The target was a putative bacterial death on curing protein, and the binder was an antibody Fv.

Target sequence: MTTPVWINEQDVLAIHERLIFLHGGASGIRDRNLLKSALARPLNFSVYDQQSDIFLLAATYTSGILQNHPFVDGNKRTGFVIGVLFLELNGYKFIANEEDSAQAIISLAEGSLDELGFRLFIEHNSIAT

Starting Fv: VH: QVQLQESGPGLVKPSETLSLTCTVSGFTIKNQEWHWVRQAPGKGLEWLGVITGKGRTEYNTPFTSRLTISVDTSKNQFSLKLSSVTAADTAVYYCARFGILGNAHWGQGTLVTVSS VL: EIVLTQSPDFQSVTPKEKVTITCRASQSVLIFLHWYQQKPDQSPKLLIKHIKFLESGIPSRFSGSGSGTDFTLTINSLEAEDAATYYCQQSKTIPLTFGQGTKLEIK

Binder residues carry H: for the heavy chain or L: for the light, and target residues have no prefix. Numbering is sequential along each chain. All structures and binding changes described here were computed by a model, not observed.

The site was mostly helical and largely hydrophobic, with charges at Asp11 and Arg18. In the starting Fv, CDR-H2 surrounded Phe21, H:Glu33 formed a salt bridge with Arg18, and CDR-H3 lay against Arg18, Leu19, Val84 and Leu85. CDR-L1 covered Asp11, Ala14 and Ile15, while CDR-L2 met Leu89. Each design was built on and compared with the reference, the best design up to that point.

## Design 1: L:L96H

The binder with L:L96H was predicted to outbind the starting Fv and became the reference. In CDR-L3, leucine and histidine both only grazed Arg18, and the backbone hydrogen bond between L:Ser91 and Arg18 disappeared. These contacts did not explain the gain.

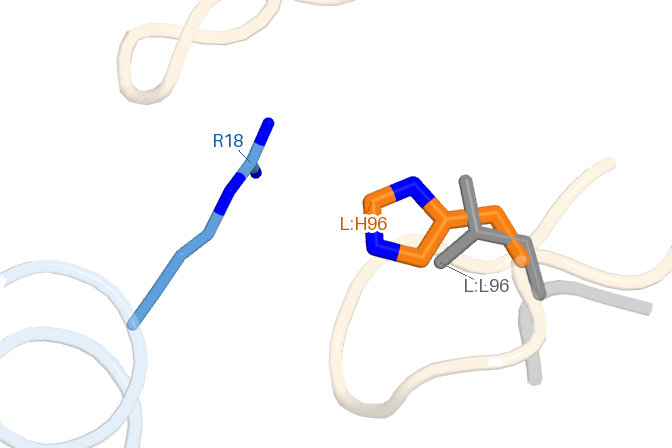
L:L96H beside Arg18, with the old side chain in gray, the new one in orange and the target in blue. Throughout, dashed lines are the polar contacts of just the one model drawn; a bond that most other predictions lack is treated as absent in the text.

## Design 2: H:N31G and L:H96F

With H:N31G and L:H96F, the modelled interaction kept about the strength of the reference. Glycine in CDR-H1 gave up the packing of H:Asn31 against His23, whereas L:Phe96 made fuller contact with Arg18. The effects may have cancelled, or both may have been small. Neither substitution was kept.

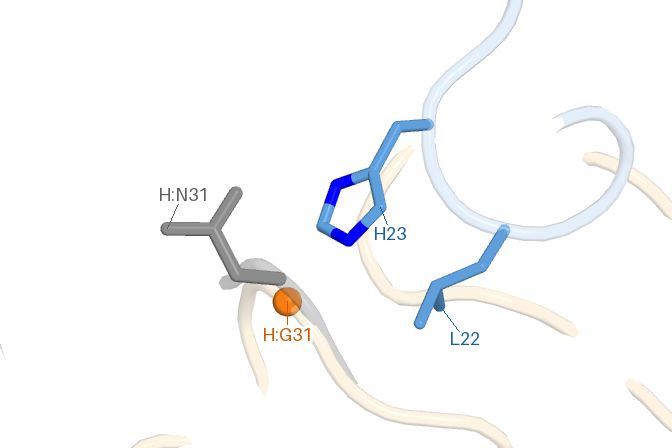
H:N31G with Leu22 and His23.

## Design 3: H:N31Y and L:I31Y

Together, H:N31Y and L:I31Y were expected to weaken binding greatly and were dropped. H:Tyr31 still lay against His23. In CDR-L1, L:Tyr31 retained contact with Asp11 and reached Val5, but neighboring L:Phe32 lost its packing against Asp11. The larger ring may have disturbed the seating of this loop, although neither tyrosine was tested alone.

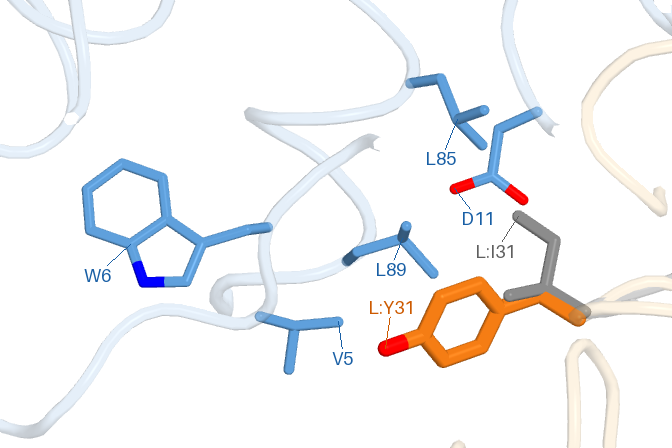
L:I31Y among Val5, Trp6, Asp11, Leu85 and Leu89.

## Design 4: L:L30G

The L:L30G variant was predicted to bind the target better and became the reference. L:Leu30 had rested against Gln10, while glycine only brushed Asp11. Since packing was removed, the benefit may have come from backbone freedom or reduced crowding in CDR-L1.

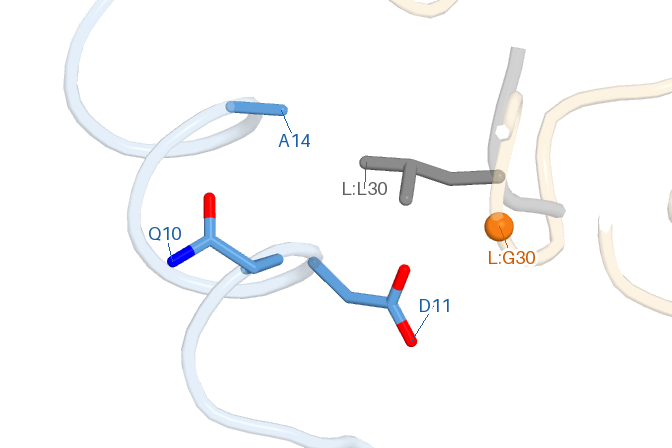
L:L30G near Gln10, Asp11 and Ala14.

## Design 5: H:N31G

The binder with H:N31G alone roughly matched the reference in predicted binding. Packing against His23 dwindled to marginal contact with Leu22 and His23, which suggested that the asparagine side chain contributed little. The reference stayed unchanged.

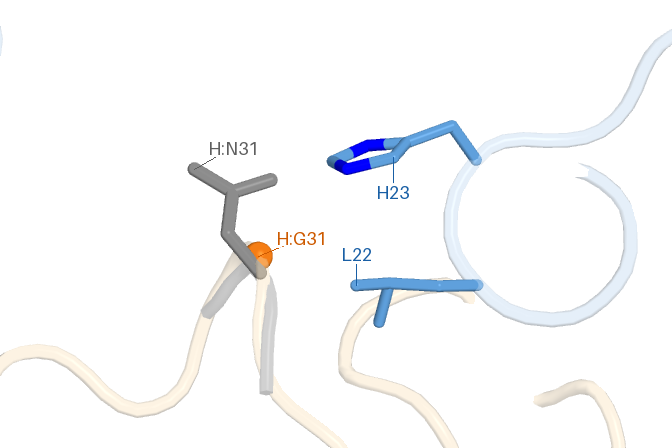
H:N31G next to Leu22 and His23.

## Design 6: H:T57S

The computed interaction of the H:T57S variant remained about as strong as that of the reference. Both residues at this CDR-H2 position scarcely reached Phe21, so the lost methyl group probably had little role at the interface. Threonine was retained.

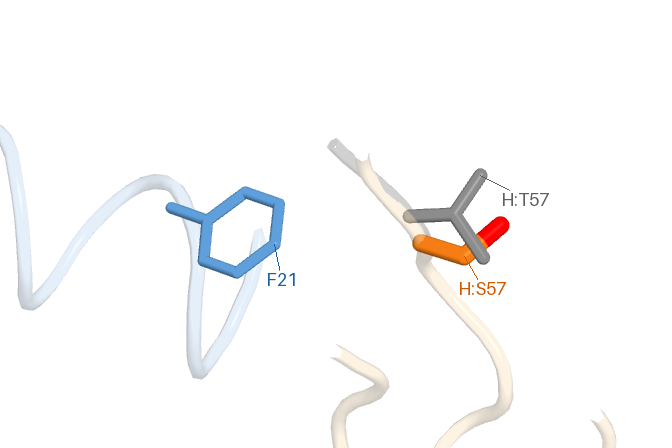
H:T57S near Phe21.

## Design 7: H:V50M

H:V50M was expected to leave binding much as it was. Methionine replaced valine against Phe21, preserving a hydrophobic partner for the ring, though H:Glu33 lost its own packing there. The extra length offered no apparent advantage and was not carried forward.

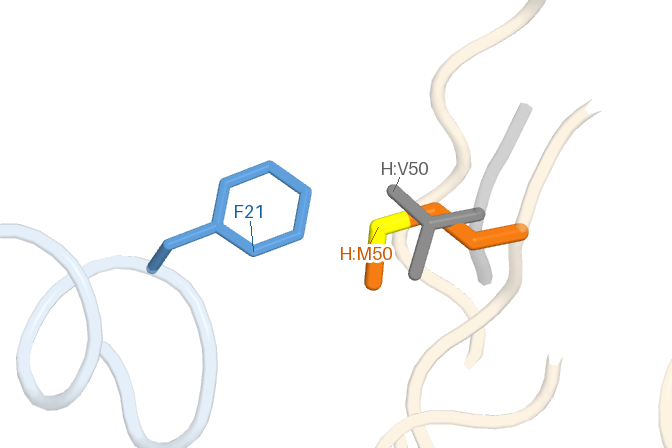
H:V50M beside Phe21.

## Design 8: L:F32Y

The L:F32Y variant bound about as well as the reference in the model. Tyrosine preserved the ring's contacts with Asp11, Ala14 and Ile15 and added a hydrogen bond to the Asp11 backbone. That bond may only have repaid the cost of taking a hydroxyl out of water. Phenylalanine stayed.

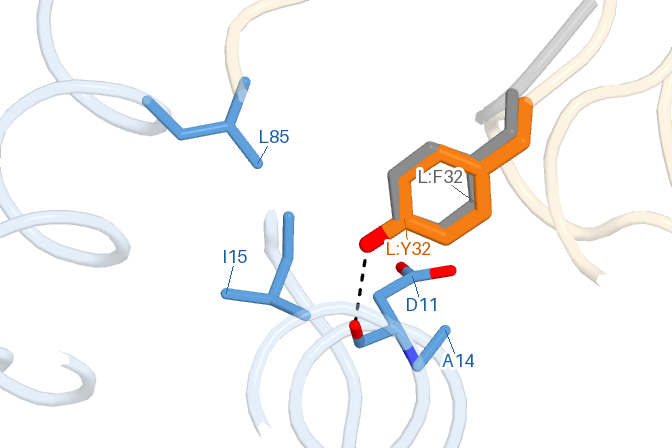
L:F32Y with Asp11, Ala14, Ile15 and Leu85.

## Design 9: L:F53Y

The binder with L:F53Y was predicted to be on a par with the reference and was not adopted. The CDR-L2 ring still rested on Leu89 and now also hydrogen bonded to its backbone. Again, an added polar contact brought no evident benefit.

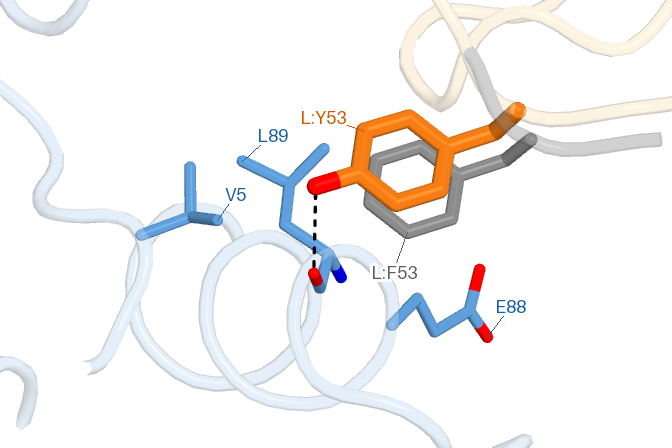
L:F53Y near Val5, Glu88 and Leu89.

## Design 10: H:N31M

The interaction made by the H:N31M variant kept roughly the predicted strength of the reference. Methionine lay against His23 as asparagine had, suggesting that this contact did not depend on a polar amide. The substitution was set aside.

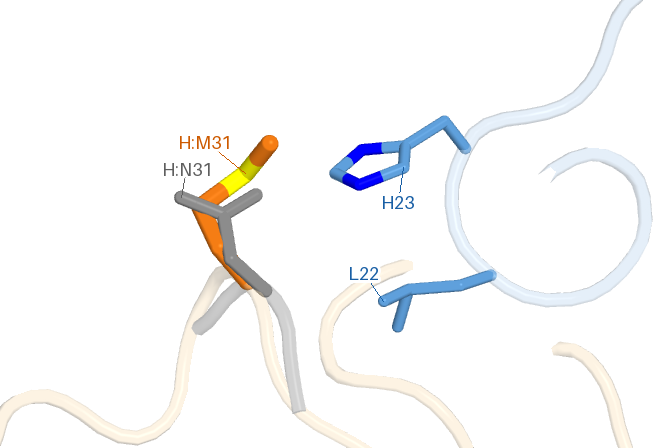
H:N31M beside Leu22 and His23.

## Design 11: H:R56W

H:R56W was expected to leave binding essentially unchanged. In CDR-H2, H:Arg56 had packed against Phe21 and hydrogen bonded to its backbone. Tryptophan lost that bond but spread across Phe21, Leu22, His23 and Gly24. The wider coverage gave no net gain, and arginine remained.

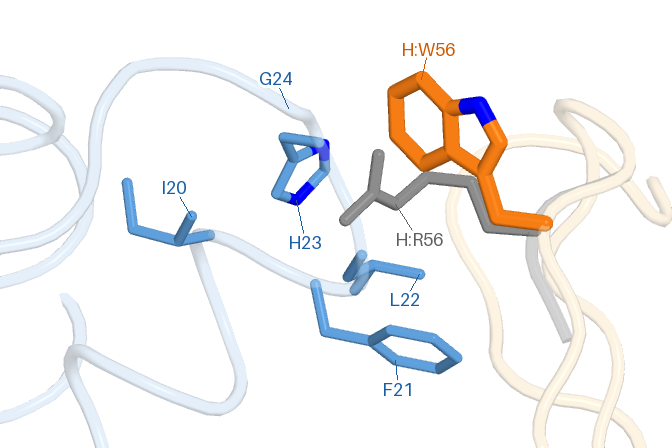
H:R56W along the target stretch from Ile20 to Gly24.

## Design 12: H:R56M

The H:R56M variant was predicted to bind about as well as the reference and was not kept. Methionine maintained the Phe21 packing without the hydrogen bond. Neither that bond nor the positive charge therefore appeared essential.

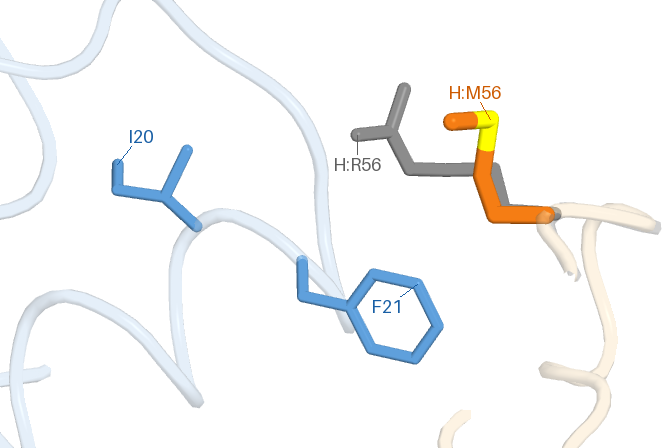
H:R56M with Ile20 and Phe21.

## Design 13: H:R56N and L:F32K

The binder with H:R56N and L:F32K underperformed the reference by a wide margin in the model and was discarded. H:Asn56 preserved both the packing and the backbone hydrogen bond at Phe21. L:Lys32, however, only grazed Ile15, where phenylalanine had covered Asp11, Ala14 and Ile15. A new salt bridge from H:Glu58 to Arg18 did not compensate.

Given the earlier tolerance at H:Arg56, loss of the ring was the likelier cause, since a flexible, charged lysine is a poor cover for nonpolar helix surface. The substitutions were not tested separately.

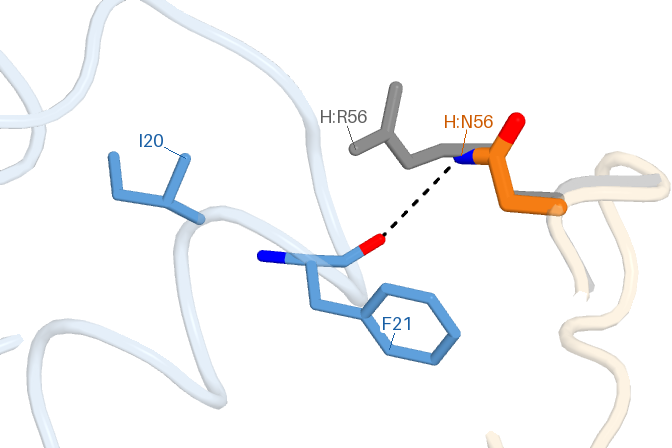
H:R56N with Ile20 and Phe21.

## Design 14: H:I100Y and L:S91Y

With H:I100Y and L:S91Y, the computed interaction lost strength against the reference, and neither was retained. In CDR-H3, H:Ile100 had fitted among Ile15, Arg18, Leu19 and Val81, whereas tyrosine kept only Leu19 and Val81. In CDR-L3, serine had brushed Arg18, but L:Tyr91 found no consistent target contact.

H:Glu58 gained a salt bridge to Arg18 and L:Lys92 reached Ala14, without making up the difference. A branched aliphatic side chain may have suited the CDR-H3 patch better than a long, flat ring, but either tyrosine could have been responsible.

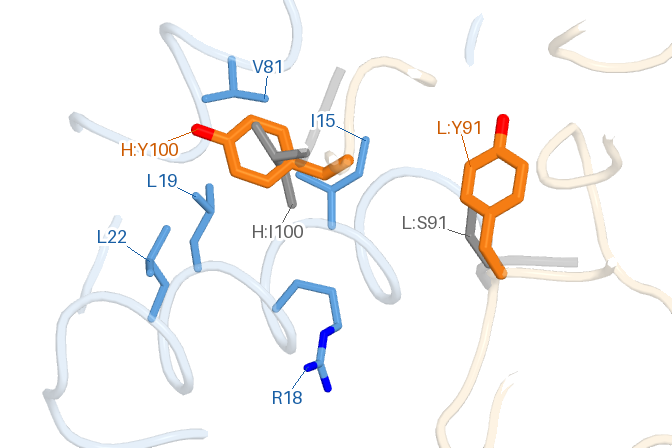
H:I100Y and L:S91Y with Ile15, Arg18, Leu19, Leu22 and Val81.

## Design 15: L:K52R and L:F53V

L:K52R with L:F53V was expected to improve binding, and both entered the reference. Arginine, like lysine, made only glancing contact with Val5. Valine maintained the packing against Leu89, and nearby L:His50 gained contact with Leu85. The smaller side chain may have let CDR-L2 settle closer, but the gain could not be assigned to either substitution alone.

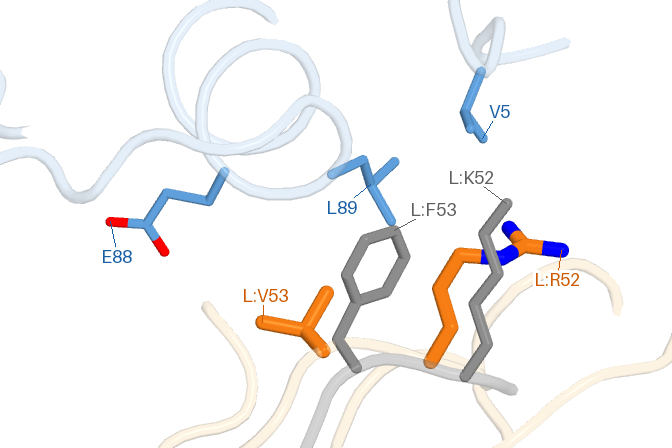
L:F53V and L:K52R near Val5, Glu88 and Leu89.

## Design 16: H:T52E and H:E58A

The variant with H:T52E and H:E58A was predicted to bind about as well as the reference and was not adopted. H:Glu52 lay against Phe21 and Leu22 as threonine had. H:Ala58 gave up the salt bridge to Arg18 present in this reference, along with most of its Phe21 contact. Meanwhile, H:Glu33 gained packing against Arg18 and H:Phe98 gained a backbone hydrogen bond to it, possibly offsetting the loss.

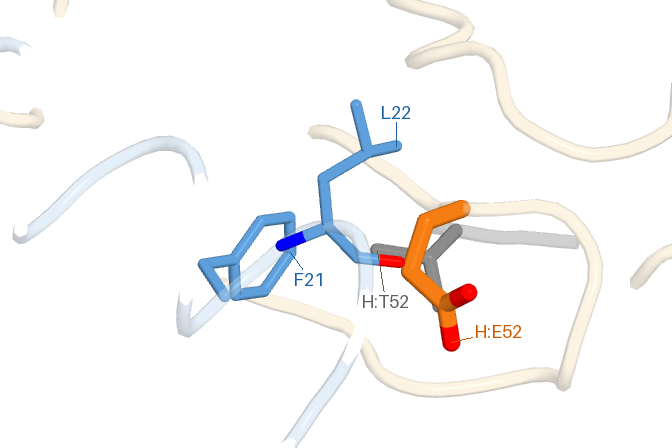
H:T52E beside Phe21 and Leu22.

## The resulting Fv

Design 15 was the best overall, with predicted binding far better than that of the starting Fv. It carried L:L30G, L:K52R, L:F53V and L:L96H on an unchanged heavy chain partner, and its interface was modelled with confidence.

Final Fv: VH: QVQLQESGPGLVKPSETLSLTCTVSGFTIKNQEWHWVRQAPGKGLEWLGVITGKGRTEYNTPFTSRLTISVDTSKNQFSLKLSSVTAADTAVYYCARFGILGNAHWGQGTLVTVSS VL: EIVLTQSPDFQSVTPKEKVTITCRASQSVGIFLHWYQQKPDQSPKLLIKHIRVLESGIPSRFSGSGSGTDFTLTINSLEAEDAATYYCQQSKTIPHTFGQGTKLEIK

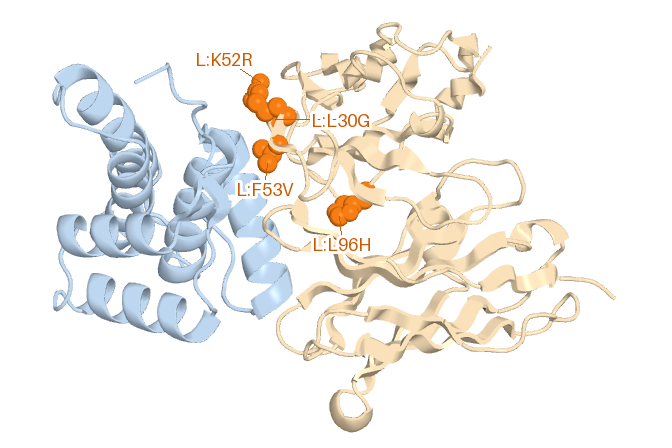
The whole final complex, with the target in pale blue, the binder in pale orange and side chains that differ from the start as orange spheres.

## What the target favored

The predictions favored hydrophobic coverage of the helices: an aromatic ring at L:32 over Asp11, Ala14 and Ile15, and probably a branched aliphatic residue at H:100. H:Leu101 on Val84 and Leu85 and the H:Glu33 salt bridge to Arg18 also belonged to the final interface, though neither was varied. Around Phe21, H:50 accepted valine or methionine, and H:56 accepted several side chains able to pack against it.

The predicted gains came from light chain positions with modest direct contact: glycine at L:30, histidine at L:96, and arginine at L:52 paired with valine at L:53. Adding hydroxyls to existing rings or broadening contact at H:56 brought no clear benefit. The choices to avoid were lysine at L:32 and bulky tyrosines at L:31 and H:31 or at H:100 and L:91, with the caution that each of these losses came from a double substitution.